Client: Which surface of the target does this antibody Fv cover? The target is a DUF721 domain-containing protein from the Patescibacteria group.

Target sequence: MSLEPIRRFLPRAIQTAGIAEQVTAARVLFEAKQSLVRLWGEEKAAYVEMVSFAEGTLKIASRAGAALQELKMQTVRFQNDVNRVLGGKVVKKILLVNK

Starting heavy chain (HC) and light chain (LC) variable domains: VH: QVQLVQSGAEVKKPGSSVKVSCKASGGTFSRSGFSWVRQAPGQGLEWMGGIDLLLDITNYAQKFQGRVTITADESTSTAYMELSSLRSEDTAVYYCARQFPLAYFHAMGVWGQGTTVTVSS VL: QSVLTQPPSVSEAPRQRVTISCSGSSSNIGKYDVNWYQQLPGKAPKLLIYYNDERPSGVSDRFSGSKSGTSASLAISGLQSEDEADYYCAASDSSRSGAVFGGGTQLTVL

Consultant: It covers the target's helical stretch from Ile19 to Phe30, where hydrophobic side chains mix with charged Glu21 and Arg27, and a second patch where a helix ends at Leu86 and runs into the Gly87 to Val90 loop. It also reaches the target's Arg7 and Leu10.

Every structure and effect here is predicted, with no measurements behind it. Numbering runs sequentially along each chain, and antibody residues always carry HC or LC, so unmarked residues are the target's. Each step is compared with the baseline, the best design up to that point.

Client: Is LC Y50F expected to increase the affinity of the binder for the target?

Consultant: No; a large decrease is expected. LC Tyr50, a framework residue, rests against Gly87 and hydrogen-bonds to its backbone. Phenylalanine keeps the ring but lacks the hydroxyl, and the variant has no reliable placement on the target. That suggests the hydrogen bond is an anchor. The baseline stays.

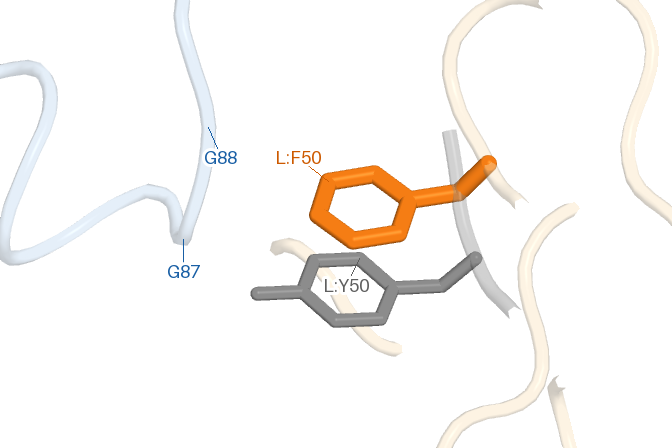
LC Y50F beside Gly87 and Gly88, with the old side chain gray, the new one orange and target residues blue. Throughout, dashed lines are the polar contacts of just the one model drawn; the text counts only contacts that most of the models share.

Client: How's predicted binding affected by HC Y104H?

Consultant: Positively. In CDR-H3, HC Tyr104 lies against Val23, whereas the smaller histidine makes no lasting contact. Its neighbor HC Ala103 gains a backbone hydrogen bond to Thr24 and touches Val90, while HC Phe105 leaves Ala20. The benefit may come from how the loop settles. This becomes the baseline.

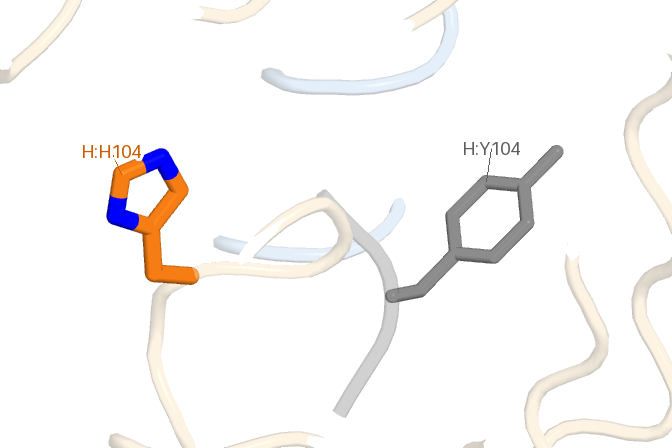
HC Y104H, with the old binder laid onto the new pose and no target residue near enough to draw.

Client: Is the effect of HC R31N with LC S97Y on affinity positive, negative, or null?

Consultant: Strongly negative, by prediction. HC Arg31 in CDR-H1 forms a salt bridge with Glu31, leans on Phe30 and makes a backbone hydrogen bond to Arg27. LC Ser97 in CDR-L3 only grazes Ile19. The variant's position is uncertain; the short, neutral asparagine or the bulky tyrosine could be responsible. Neither is kept.

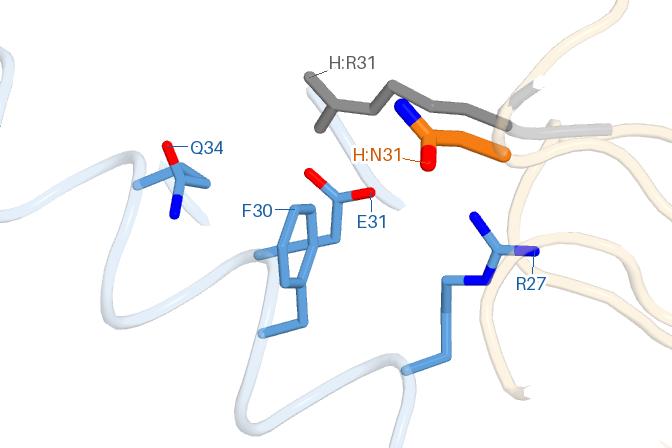
HC R31N near Arg27, Phe30, Glu31 and Gln34, with the variant laid onto the earlier pose.

Client: Would LC Y51R tighten or loosen the grip on the target?

Consultant: Loosen it considerably, in the model. LC Tyr51 in CDR-L2 covers Gly87, Gly88 and Val90 and hydrogen-bonds to the Leu86 backbone. Arginine retains only Gly88 and bonds to the Lys89 backbone instead. A charged side chain seems poorly suited to this largely nonpolar patch, so the baseline holds.

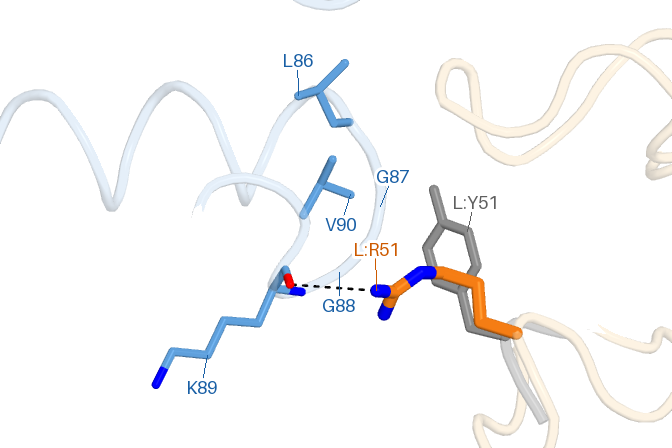
LC Y51R beside the target's Leu86 to Val90 segment.

Client: Does binding get worse or better with HC L54N plus LC Y51E?

Consultant: Much worse, most likely. HC Leu54 in CDR-H2 nestles against Ile6, Arg27 and Phe30, and LC Tyr51 covers the glycine loop. Both changes put polar groups against nonpolar surfaces, and no dependable complex emerges. Their shares can't be separated, and both are dropped.

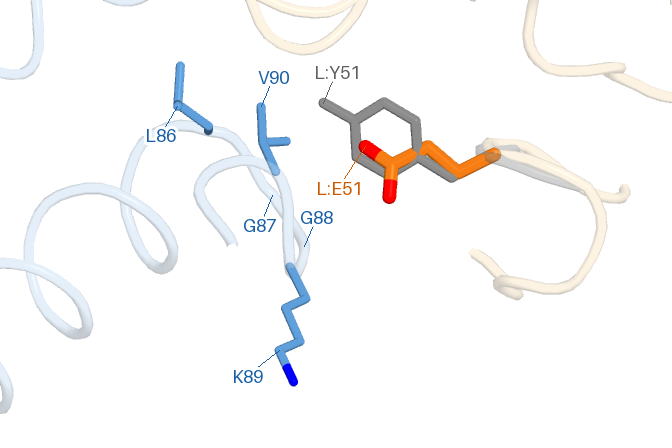
LC Y51E near Leu86 to Val90, with the variant laid onto the earlier pose.

Client: Is HC L54I with LC Y51R harmful or helpful?

Consultant: Very harmful, the predictions say. Isoleucine keeps HC position 54 hydrophobic but branches closer to the backbone, and the variant has no convincing fit. LC Y51R is already costly alone, so this says little about how isoleucine suits Ile6, Arg27 and Phe30. The baseline stands.

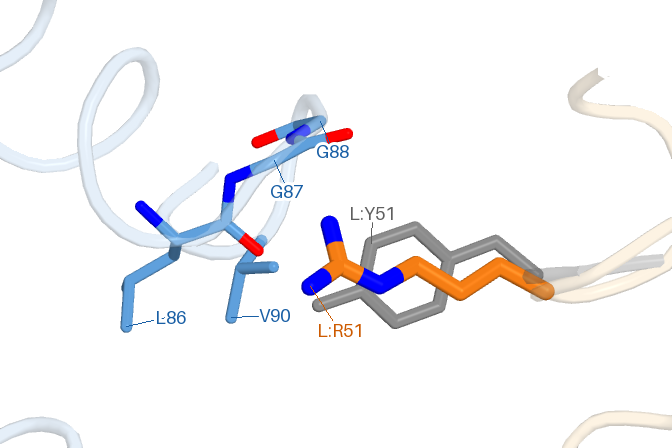
LC Y51R near Leu86, Gly87, Gly88 and Val90, with the variant laid onto the earlier pose.

Client: Is HC L54F with LC Y32G expected to increase affinity?

Consultant: No; a steep drop is expected. LC Tyr32 in CDR-L1 lies over Ala20 and Glu21, and glycine removes that whole side chain. Phenylalanine may meanwhile crowd the space HC Leu54 fills beside Phe30. With the pose in doubt, either could be the cause. Neither carries forward.

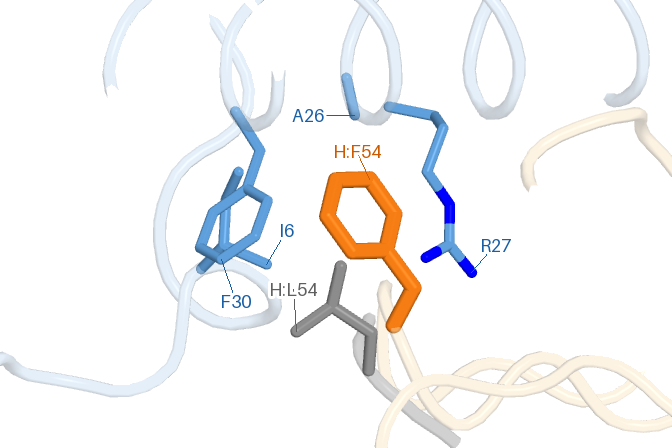
HC L54F near Ile6, Ala26, Arg27 and Phe30, with the variant laid onto the earlier pose.

Client: How's modelled binding affected by HC L54P and HC N59S together?

Consultant: Very negatively. Both sit in CDR-H2, HC Leu54 against Ile6, Arg27 and Phe30, and HC Asn59 against Ile19. Proline constrains the backbone and serine has less reach, so both contacts may suffer, though the model can't place this variant with assurance. The baseline is unchanged.

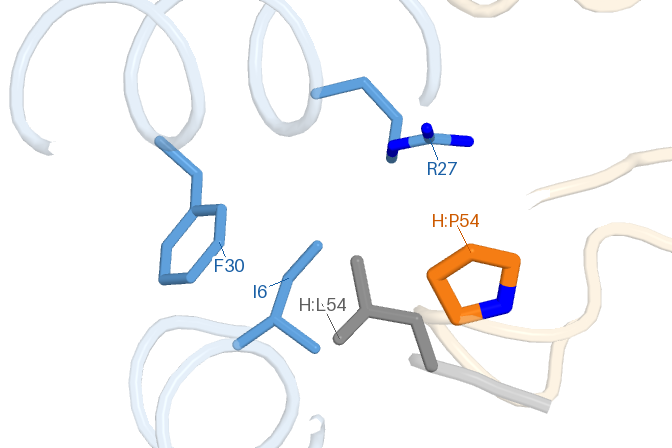
HC L54P beside Ile6, Arg27 and Phe30.

Client: Is the effect of HC L53V with LC K31R positive, negative, or null?

Consultant: Positive, as computed. HC Leu53 has no consistent contact, and valine just brushes Arg7. In CDR-L1, LC Arg31 preserves the lysine's salt bridge with Glu21. Arginine offers more hydrogen-bond donors, which might help, but the contacts neither explain the gain nor say which change earns it. Both enter the baseline.

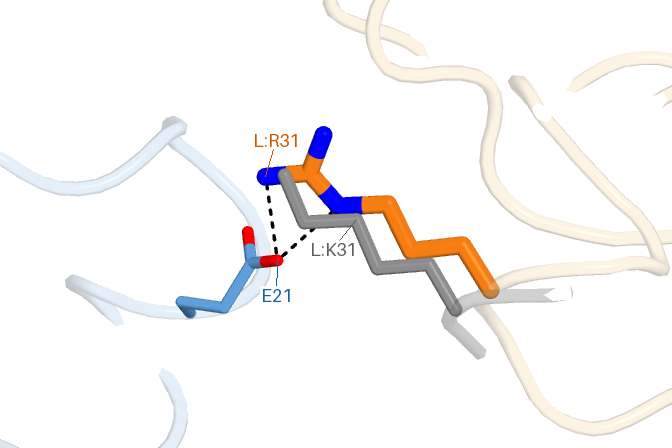
LC K31R beside Glu21.

Client: Would HC H104Y with LC Y51M tighten or loosen the grip?

Consultant: Tighten it, according to the prediction. HC His104 only skims Thr24, while the restored tyrosine presses on Thr24 and Val90, different partners from its original Val23. LC Met51 keeps Gly88 but gives up the old ring's other contacts, including the Leu86 hydrogen bond. HC Phe100 and HC Pro101 now meet Gly87, and HC Ser32 gains a backbone hydrogen bond to Arg27.

Client: So which residue suits HC position 104?

Consultant: That seems to depend on its surroundings. Flexible, uncharged LC Met51 may let CDR-H3 settle differently, but neither change can be credited alone. Both join the baseline.

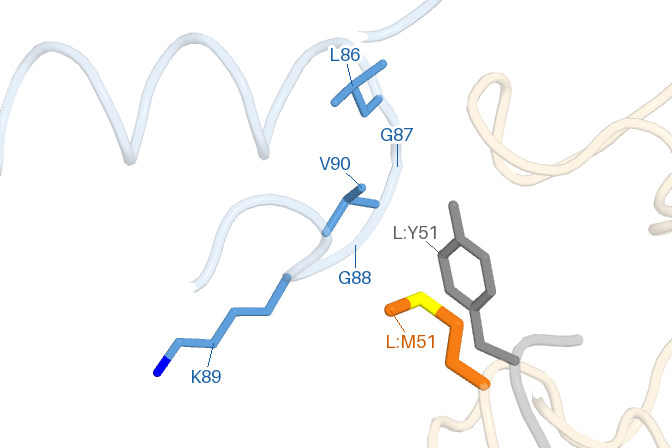
LC Y51M beside the target's Leu86 to Val90 segment.

Client: Does binding get worse or better with HC L54Y plus LC R31N?

Consultant: Far worse, most likely. Asparagine can't reproduce the salt bridge from LC Arg31 to Glu21, and tyrosine brings a large ring to where HC Leu54 meets Arg27 and Phe30. Either might explain why no trustworthy pose is found. Both are discarded.

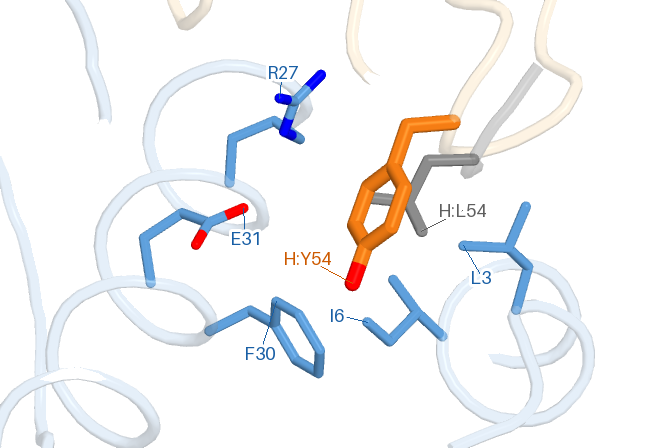
HC L54Y among Leu3, Ile6, Arg27, Phe30 and Glu31.

Client: Is HC R31Q harmful or helpful?

Consultant: Decidedly harmful, in the prediction. HC Arg31 pairs with Glu31 and touches Phe30, with a backbone hydrogen bond to Arg27. Glutamine is shorter and neutral, and the binder's placement becomes doubtful. As with asparagine earlier, lost charge and reach are plausible causes, and here the change is isolated. The arginine stays.

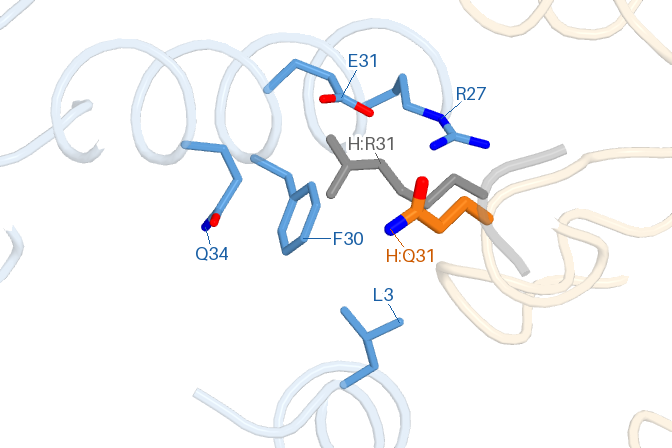
HC R31Q near Arg27, Phe30, Glu31 and Gln34.

Client: Is HC D52E expected to increase affinity?

Consultant: No; a large decrease is expected. Glutamate keeps the salt bridge that HC Asp52 in CDR-H2 makes with Arg27, and also touches Val23. But HC Ile57 loses Val23, and HC Ser32 loses its bond to Arg27. The extra methylene probably upsets the spacing, so the baseline keeps aspartate.

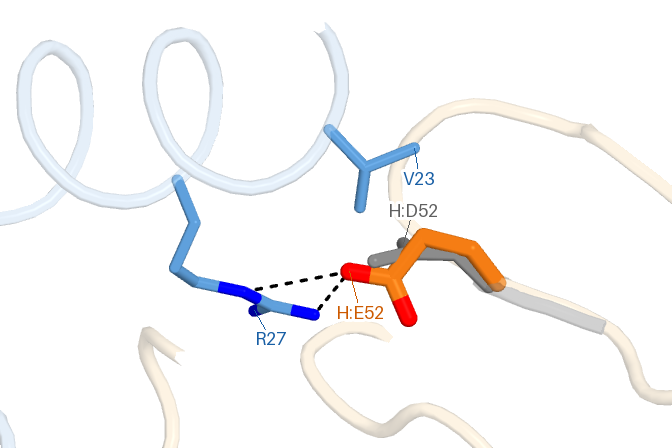
HC D52E beside Val23 and Arg27.

Client: How's predicted binding affected by HC F105I?

Consultant: Positively. This CDR-H3 position sits against Val23 both before and after, so the contacts alone don't account for the gain. A compact aliphatic side chain may fit the valine more comfortably than a ring does. Isoleucine goes into the baseline.

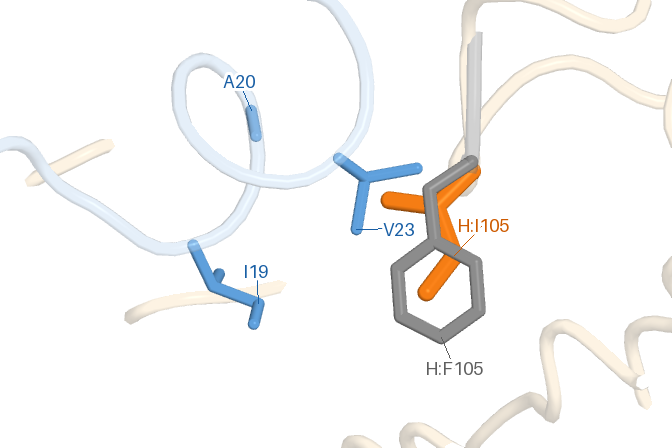
HC F105I near Ile19, Ala20 and Val23.

Client: Is the effect of HC D52E with HC I105W positive, negative, or null?

Consultant: Sharply negative, as modelled. The Arg27 salt bridge and the Val23 contact from HC position 105 survive, but the binder shifts. HC Ser32 loses Arg27, HC Ile57 loses Val23 and HC Asn59 loses Ile19. Tryptophan's bulk may contribute, though HC D52E alone already causes the first two losses. Neither is retained.

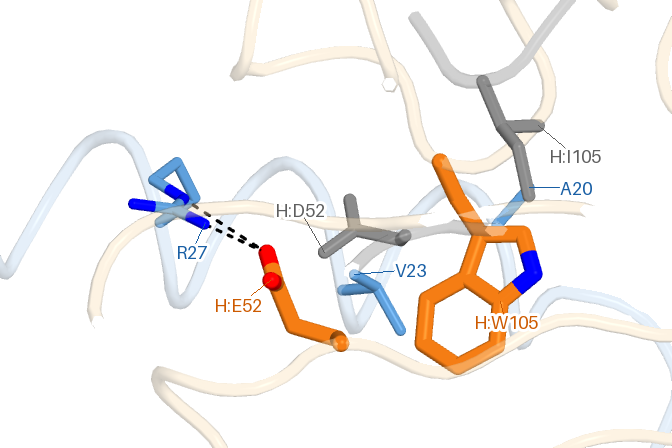
HC I105W and HC D52E near Ala20, Val23 and Arg27.

Client: Would HC L102R with HC A103F tighten or loosen the grip?

Consultant: Loosen it greatly, the model suggests. HC Leu102 lies against Leu86, with a hydrogen bond between their backbones, while HC Ala103 touches Val90 and bonds through its backbone to Thr24. The variant has no credible pose. Added charge, added bulk or both may keep CDR-H3 from approaching so closely. The baseline holds.

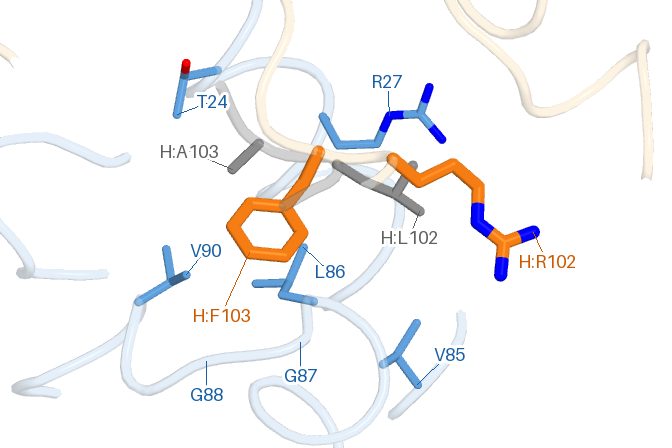
HC A103F and HC L102R near Thr24, Arg27, Leu86 and Val90.

Client: Does binding get worse or better with HC N59Y?

Consultant: Worse, most likely. HC Asn59 rests on Ile19, but tyrosine hardly reaches it, and the binder moves. HC Leu55 gains Arg27 and HC Ile105 gains Ala20, while HC Ser32 loses Arg27, HC Ala103 loses Val90 and LC Tyr32 loses Ala20. The ring seems to fit awkwardly here, and asparagine stays.

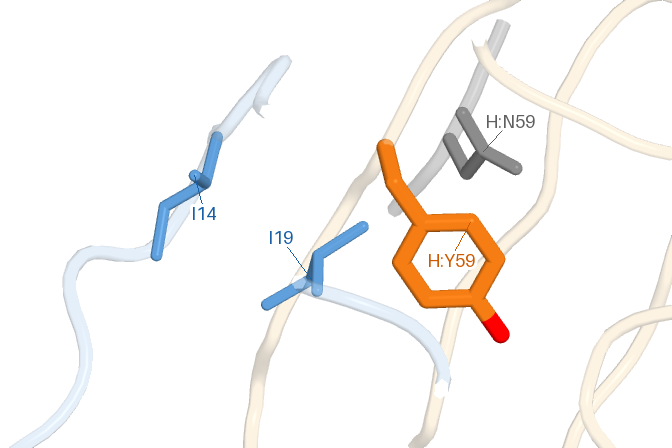
HC N59Y near Ile14 and Ile19.

Client: Is HC L55F harmful or helpful?

Consultant: Harmful to predicted binding. HC Leu55 in CDR-H2 sits on Val23 and Ala26. Phenylalanine keeps Ala26 and reaches Ile6 and Arg27, but leaves Val23, and HC Ser32 again loses its bond to Arg27. The larger ring may displace better interactions than it adds, so leucine remains.

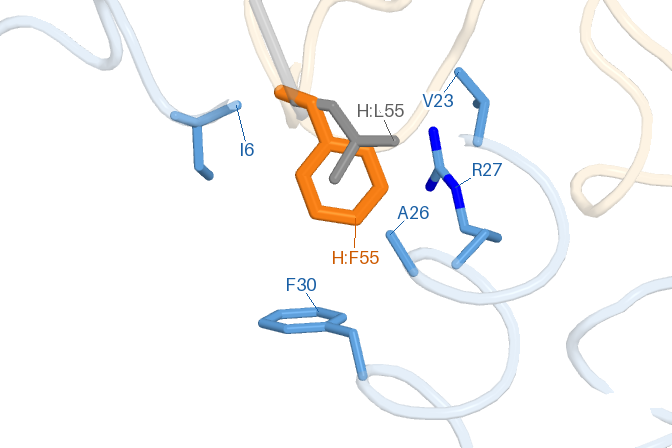
HC L55F among Ile6, Val23, Ala26, Arg27 and Phe30.

Client: Which design comes out best overall?

Consultant: The one carrying HC L53V, HC F105I, LC K31R and LC Y51M, with HC position 104 back at tyrosine. It is predicted to bind far better than the start, and its interface is modelled with confidence.

Its sequence is: VH: QVQLVQSGAEVKKPGSSVKVSCKASGGTFSRSGFSWVRQAPGQGLEWMGGIDVLLDITNYAQKFQGRVTITADESTSTAYMELSSLRSEDTAVYYCARQFPLAYIHAMGVWGQGTTVTVSS VL: QSVLTQPPSVSEAPRQRVTISCSGSSSNIGRYDVNWYQQLPGKAPKLLIYMNDERPSGVSDRFSGSKSGTSASLAISGLQSEDEADYYCAASDSSRSGAVFGGGTQLTVL

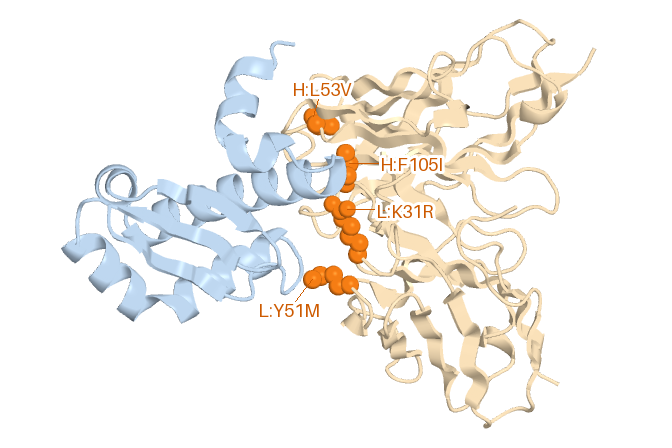
The whole final complex, with the target pale blue, the binder pale orange and side chains that differ from the start as orange spheres.

Client: What does this target want from a binder?

Consultant: The predictions favor three charge pairs: HC Arg31 with Glu31, the short HC Asp52 with Arg27, and a positive LC residue 31 with Glu21, supported by LC Tyr32. Along the helix, they favor moderately sized hydrophobic side chains, with HC Leu54 on Arg27 and Phe30, and HC Leu55, HC Ile57 and HC Ile105 around Val23, plus the modest HC Asn59 at Ile19. The case for HC Leu54 is less certain, since it is only ever replaced alongside another change.

At the second patch, they favor the LC Tyr50 hydroxyl on the Gly87 backbone, an uncharged LC residue 51, and a close CDR-H3 approach, with HC Leu102 on Leu86 and HC Ala103 and HC Tyr104 bridging Thr24 and Val90.

They argue against removing that hydroxyl, neutralizing HC Arg31, lengthening HC Asp52, putting charge at LC position 51, or adding aromatic bulk at HC positions 55 and 59.